Client: What is the target?

Consultant: It is acetolactate synthase from a Xanthomonadales bacterium, possibly just one domain of the enzyme. The site spans a helix, neighbouring strands and a loop.

Client: The target sequence is: MYHSLDIRLSASEGAVIRTLGLIERRGFSLGKCSISEAGSNGRSMQLTVASSRSGDLLKRQLQRLHDVHSVELKPAVSIQKSPGIRPINRRT

The starting binder is a nanobody, numbered sequentially like the target: DVQLQASGGGSVQAGGSLRLSCVASQNDFSNYLVGWYRQVPGSQRERVALILRKESEPAGSVEGRFTISRDNAKNSIYLQMNNLKPEDSAVYYCRASEEPPYWGQGTQVTVSS

This is the structural model for those sequences.
Amino acid sequence: MYHSLDIRLSASEGAVIRTLGLIERRGFSLGKCSISEAGSNGRSMQLTVASSRSGDLLKRQLQRLHDVHSVELKPAVSIQKSPGIRPINRRT
Amino acid sequence: DVQLQASGGGSVQAGGSLRLSCVASQNDFSNYLVGWYRQVPGSQRERVALILRKESEPAGSVEGRFTISRDNAKNSIYLQMNNLKPEDSAVYYCRASEEPPYWGQGTQVTVSS
């Protein structure tokens, strides 16, 4: 299942990659990611992640990080060709 | 559809070095989140390094030995592997983060003692 997050990060060097590394270490597969340039208000990151784990749990874990100013969890919207292997066909 | 070509594998003695390359077909690869992963038969793929723009992070198991880098002019991602050990023997894949992720063809690394 895919989860969409809007993450506001500090502008500190390394904040983006440390956050992404943590997400993957917590069992979320990293999907599409885009980041803004660093500015006076930090960076914005839009990220999708794939996991059977709760997106709310991930949001709470991210909110505790020094590098993370805010996290918003958007309702999951299936993107075409999702690798979710539960088609309505004869596959399990 | 992004196509990734991983190369640079081969056989090397323990303590040796190899440099893997991952070349993408898309012009705008510079903003992709890219990782190197490795897999031995019967196991899950393991991430060995991750890079986004200029920021990179090696996995703890290879910290200090492997370095990931990016050359945007060549649309390429590199994995420099130093002080190789037999347990580093695996098929190495590059991956671009998308939905679904794009995986390259693997390149075999074999480290003999």

How do they meet?

Consultant: The binder's CDR2 lies against the target's I17 and I35, its CDR3 runs along G31 and K32, and its framework reaches E24. Every structure and binding effect here is a computed estimate, presumably reasonable but never measured.

Client: What does E55→W + P100→W do to the binder?

Consultant: It is predicted to weaken binding. E55 in CDR2 only grazes the target's G14 to I17, and P100 in CDR3 grazes its Y2. The tryptophans leave no reliable pose, so crowding is only a guess.

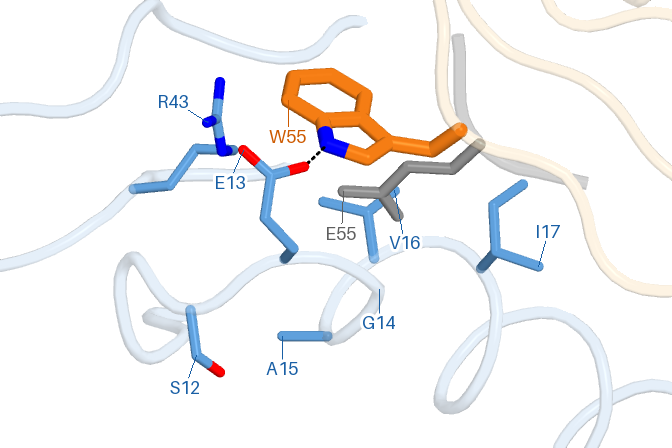
E55→W near target G14 to I17, with the old side chain gray, the new one orange and target residues blue. The close-ups each come from a single predicted structure, whose polar contacts are dashed; the text follows the consensus of the predictions, so the two can differ.

Client: And R95→S + E98→R + P100→V, all in CDR3?

Consultant: Predicted binding weakens sharply, and the pose is uncertain. R95 had hydrogen-bonded to the target's S29 and L30 backbone, a reach serine lacks. E98 lay against the target's K32, which might repel an arginine.

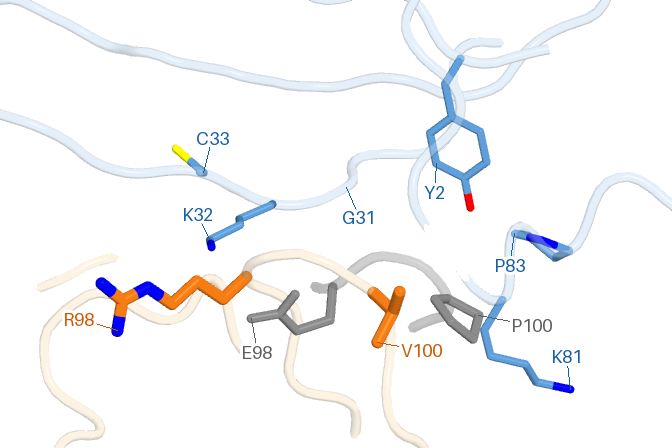
E98→R and P100→V laid onto the earlier pose, near target Y2, G31 and K32.

Client: What about E57→Q + R95→M?

Consultant: The pair is predicted to weaken binding. E57 rests on the target's I17, and methionine cannot reproduce R95's hydrogen bonds. With no clear placement for the variant, neither swap can be singled out.

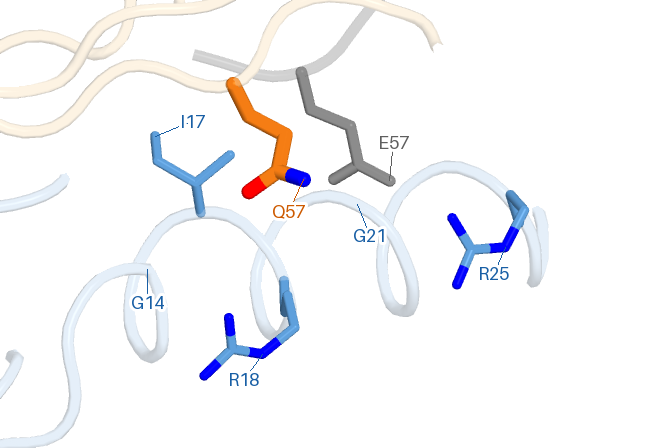
E57→Q near target I17, R18 and G21.

Client: N31→D + S56→L + E57→Q?

Consultant: Weaker binding is predicted, with no settled pose. N31 in CDR1 and S56 in CDR2 only brush the target's C33 and I17, respectively. E57→Q recurs from the previous step, but is never tested alone.

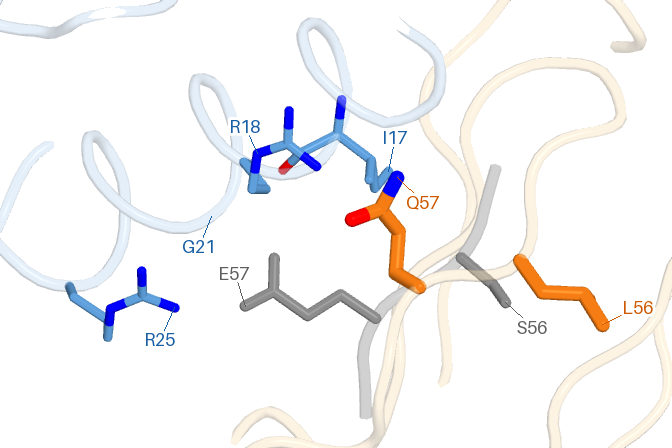
E57→Q and S56→L laid onto the earlier pose, near target I17 and R18.

Client: How does L33→F + E55→Q + S97→K fare?

Consultant: It is predicted to weaken binding greatly. L33 in CDR1 nestles against the target's L20, L30 and C33, and S97 in CDR3 against its G31. Larger side chains may not fit there, though no dependable pose confirms it.

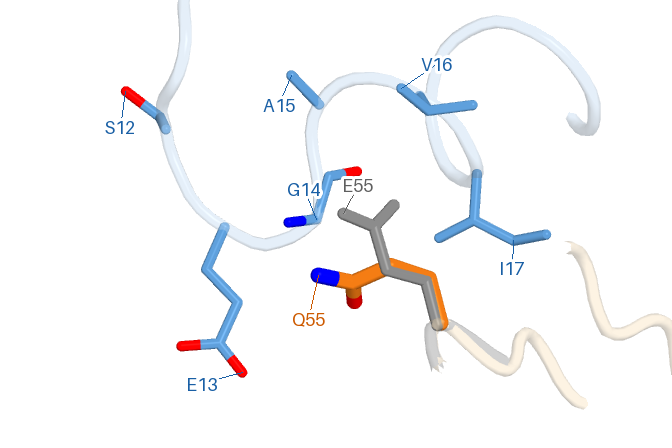
E55→Q laid onto the earlier pose, near target G14 to I17.

Client: Suppose the step is E55→L + S97→A.

Consultant: That is predicted to weaken binding. Both swaps remove polar groups, one beside the target's helix and one at its G31. The complex becomes uncertain, and the old contacts do not explain why.

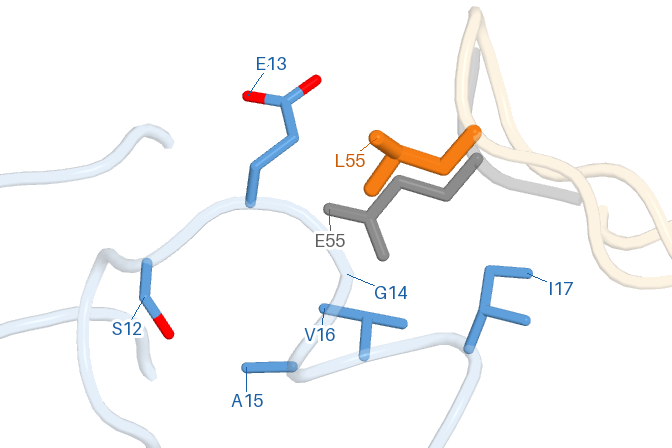
E55→L near target G14 to I17.

Client: And S97→I + E99→S?

Consultant: Predicted binding weakens, leaving no trustworthy pose. E99 lay against the target's Y2 and T48 and hydrogen-bonded to T48. Serine may be too short for that, while isoleucine adds branched bulk beside the target's G31.

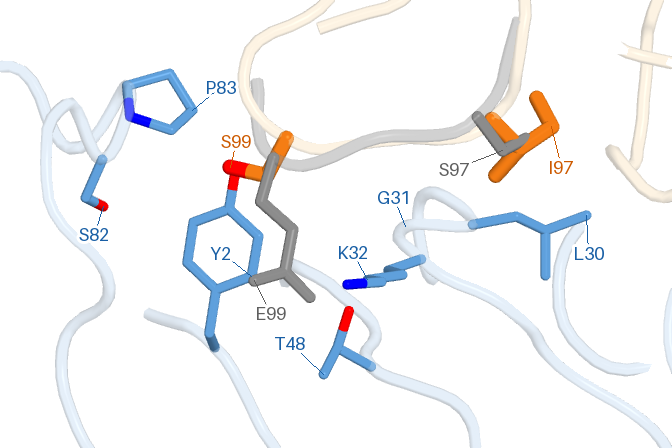
E99→S and S97→I laid onto the earlier pose, near target Y2, G31 and T48.

Client: What does E55→Q do alone?

Consultant: Predicted binding is essentially unchanged. Glutamine settles against the target's V16 and I17, which glutamate only skimmed, so the charge seems dispensable. This points to L33→F or S97→K in the earlier large loss. The starting sequence remains the working design.

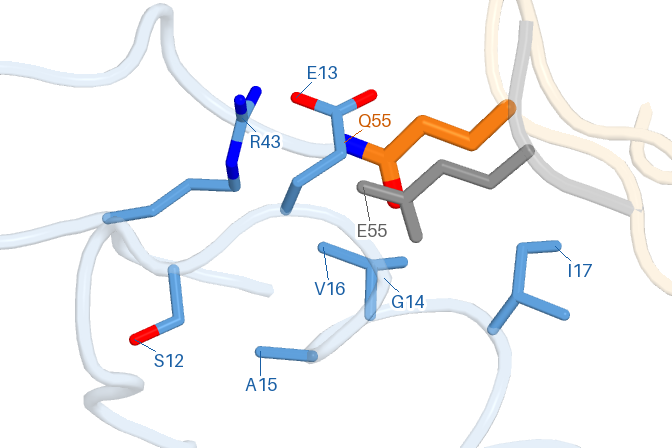
E55→Q near target V16 and I17.

Client: And E98→Y?

Consultant: This swap is predicted to weaken binding, with no convincing pose. Glutamate lay against the target's K32, so I infer that a flexible acid suits that lysine better than a neutral ring does.

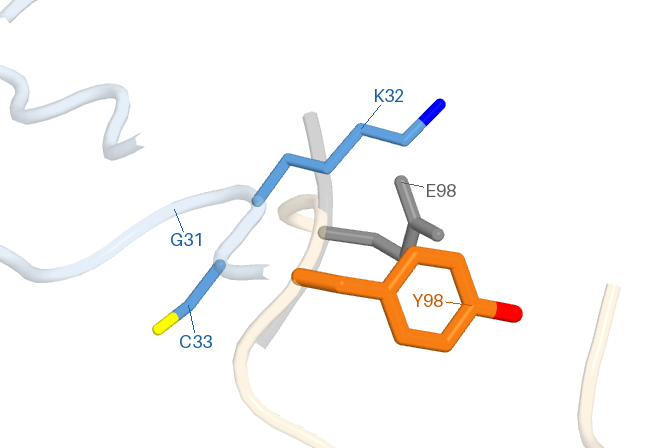
E98→Y near target G31, K32 and C33.

Client: What about its neighbour, E99→Y?

Consultant: It is predicted to weaken binding and leaves the placement unresolved. In the starting pose, tyrosine probably cannot copy glutamate's fit against the target's Y2 and its hydrogen bond to T48.

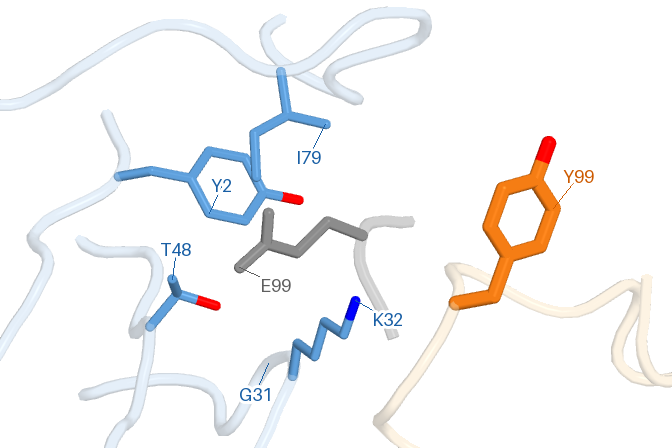
E99→Y laid onto the earlier pose, near target Y2 and T48.

Client: R53→K + E98→N + E99→S?

Consultant: Weaker binding is predicted, without a firm pose. R53 in CDR2 hydrogen-bonded to the target's I35 backbone and formed a salt bridge with its E37. Lysine keeps the charge but has fewer hydrogen-bond donors, and CDR3 loses both acids. Any of these could matter.

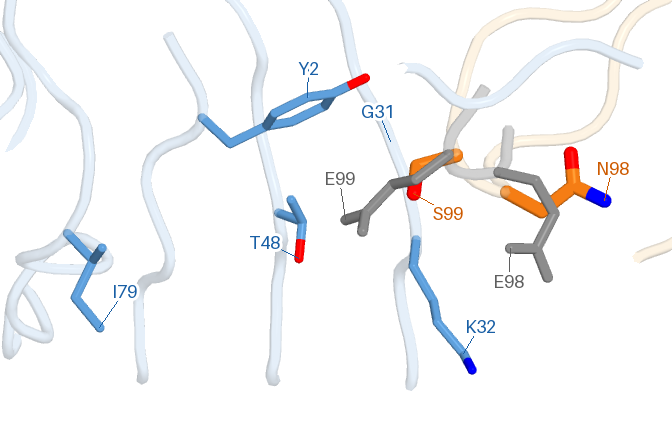
E99→S and E98→N near target Y2, K32 and T48.

Client: What happens with L52→F + E57→L in CDR2?

Consultant: The pair is predicted to strengthen binding and becomes the working design. L52 touched only the target's I35, whereas F52 reaches V16, I17, I35 and R43. L57 keeps the contact with I17 and adds G21. Nonpolar side chains plausibly cover this largely hydrophobic patch better, though the swaps share the credit.

The pose also shifts. The binder's E98 gains the target's S34, while the binder's L33 leaves L30 and its framework Y37 loses its packing and hydrogen bond with E24.

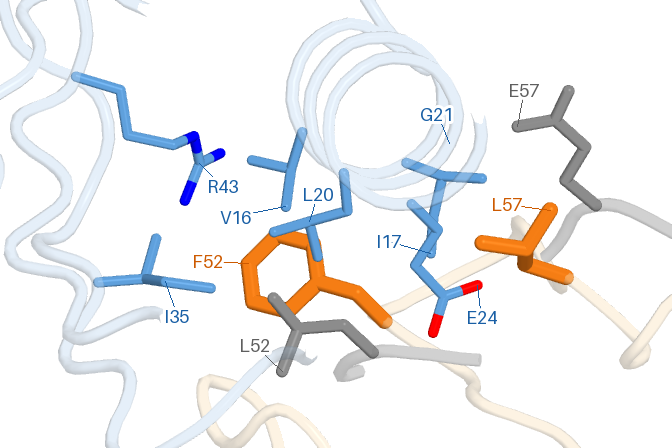
L52→F and E57→L near target V16, I17, G21, I35 and R43.

Client: From there, what does L57→R + S97→N do?

Consultant: It is predicted to weaken binding severely, and no pose is well supported. Arginine brings a charge to where leucine covered the target's I17 and G21, a likely mismatch. S97 now bonds backbone to backbone with the target's C33, which asparagine might disturb.

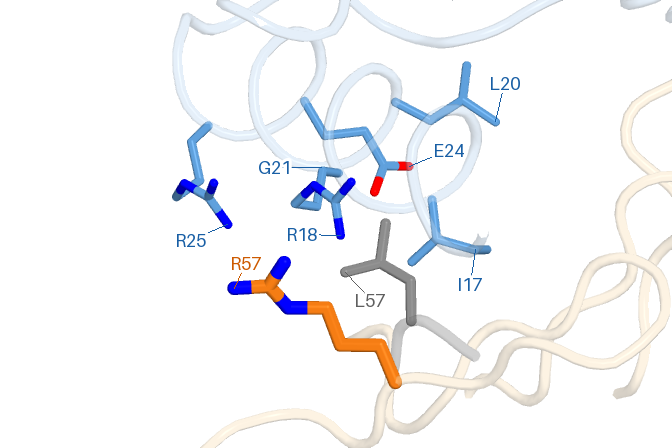
L57→R near target I17, R18 and G21.

Client: And N31→S + S97→R?

Consultant: These swaps are predicted to weaken binding. N31 hydrogen-bonded to the target's R43, but serine makes no lasting contact. R97 keeps the backbone bond to the target's C33 and adds packing and a hydrogen bond at L30, while the binder's E98 leaves S34. The losses apparently outweigh the gains.

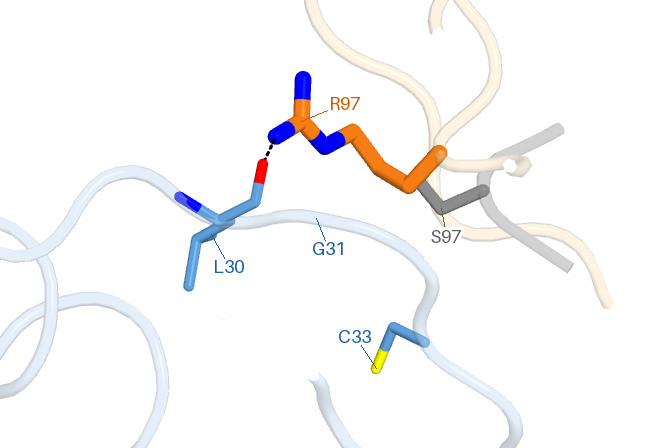
S97→R near target L30, G31 and C33.

Client: L33→M + R53→L + S97→I?

Consultant: Predicted binding weakens markedly, and the binder has no clear position. L33 sat against the target's L20 and C33, and S97 paired with the C33 backbone. R53 was near the target's like-charged R43, but removing that charge does not rescue the combination.

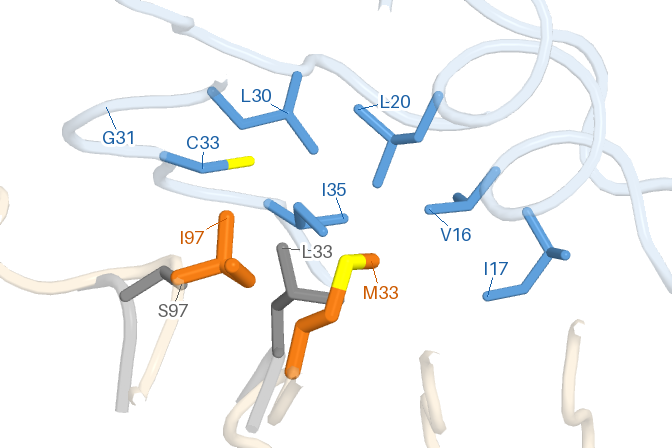
L33→M and S97→I near target L20, G31 and C33.

Client: How about I51→V + F52→Y + R53→H?

Consultant: A large weakening is predicted, with no credible pose. I51 hardly touches the target's I17, but F52 lies among V16, I17, I35 and R43, where an added hydroxyl may be hard to accommodate. Losing the binder's R53 could matter just as much.

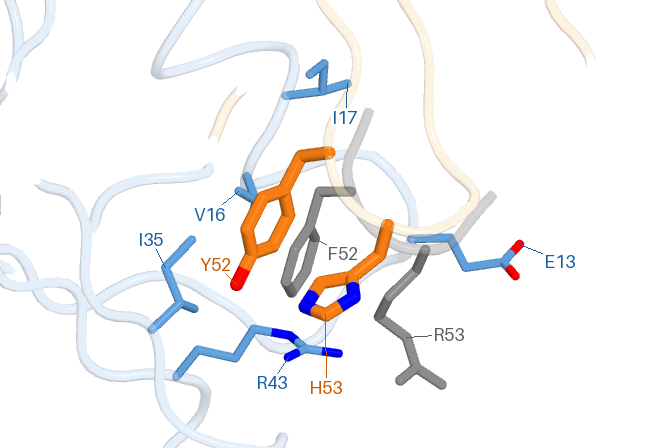
F52→Y and R53→H near target V16, I17, I35 and R43.

Client: What does R95→V do?

Consultant: It is predicted to strengthen binding, and the working design takes it on. In the shifted pose, neither arginine nor valine holds a steady contact, while the binder's R53 gains a salt bridge with the target's E13. The effect seems indirect. Earlier replacements of R95 came with other swaps, at a time when it still made hydrogen bonds.

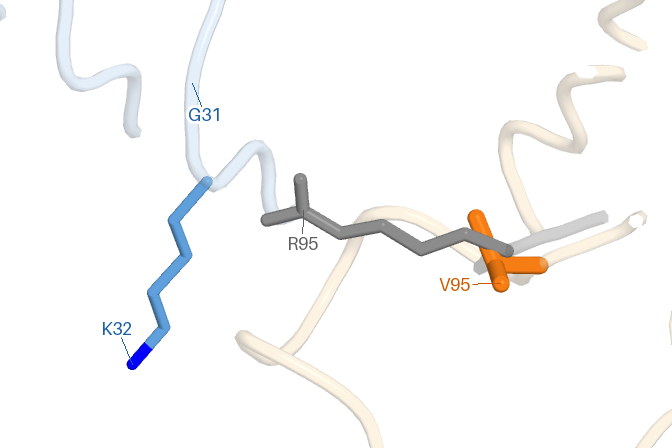
R95→V with target G31 and K32.

Client: And S97→L + E99→S?

Consultant: Together they are predicted to strengthen binding, so both are kept. L97 only skims the target's G31 and C33, without the old backbone bond. S99 brushes K32, as E99 did, and also S34. The binder's P101 now rests on K32, so CDR3 may have resettled, but these contacts explain little. The similar S97→I + E99→S fared poorly when E99 still bonded to the target's T48.

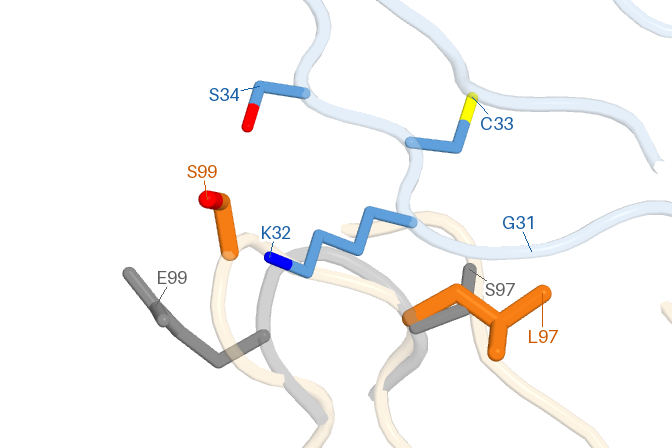
S97→L and E99→S near target G31 to S34.

Client: What about E55→Y + S99→N + P101→Q?

Consultant: This step is predicted to strengthen binding and is carried forward. E55 sat near the target's like-charged E13, whereas Y55 lies against E13, G14 and I17, presumably easing repulsion. N99 settles onto the target's K32, and Q101 keeps that contact while hydrogen-bonding to the G31 backbone, which proline cannot do. The binder's R53 also packs against E13 and regains its salt bridge with E37. No swap is isolated.

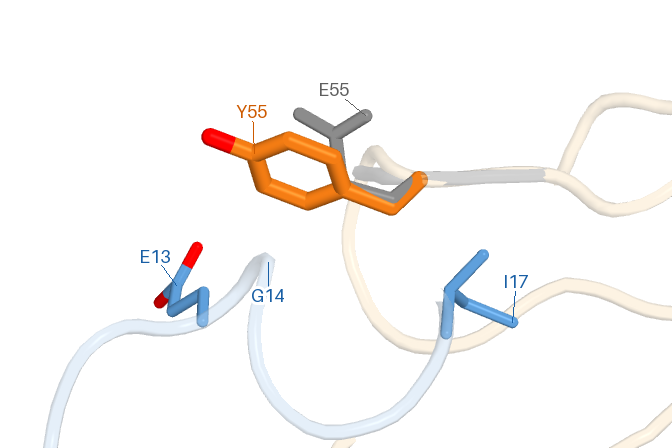
E55→Y near target E13, G14 and I17, with the old binder laid onto the new pose.

Client: Which design is best overall?

Consultant: This last one, predicted to bind far more strongly than the start, with a confidently modelled interface. It carries L52→F + E55→Y + E57→L + R95→V + S97→L + E99→N + P101→Q.

Its sequence is: DVQLQASGGGSVQAGGSLRLSCVASQNDFSNYLVGWYRQVPGSQRERVALIFRKYSLPAGSVEGRFTISRDNAKNSIYLQMNNLKPEDSAVYYCVALENPQYWGQGTQVTVSS

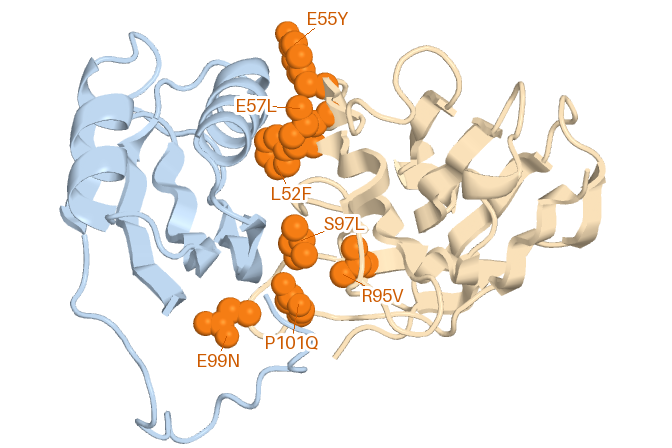
The final complex, with the target pale blue, the binder pale orange and side chains that differ from the start as orange spheres.

Client: So what does this target want from a binder?

Consultant: The predictions favor hydrophobic cover for the target's V16, I17, L20 and I35, supplied by the binder's F52 and leucines at 33 and 57, with Y55 against the start of the helix. Around that patch, they favor arginines at binder positions 47 and 53, pairing with the target's E24 and with E13 and E37, respectively. The binder's N31 hydrogen-bonds to the target's R43 and the I35 and S36 backbone.

Along the strand, they favor polar side chains: binder E98 at the target's S34, N99 at K32 and Q101 at the G31 backbone. Valine at 95 and leucine at 97 suit the shifted pose despite little direct contact.

They disfavor tyrosine at 98 or 99, at least in the starting pose. With less certainty, since these swaps came in groups, they also argue against arginine at 57, a hydroxyl on F52, a basic residue at 97, and replacing N31, L33 or R53.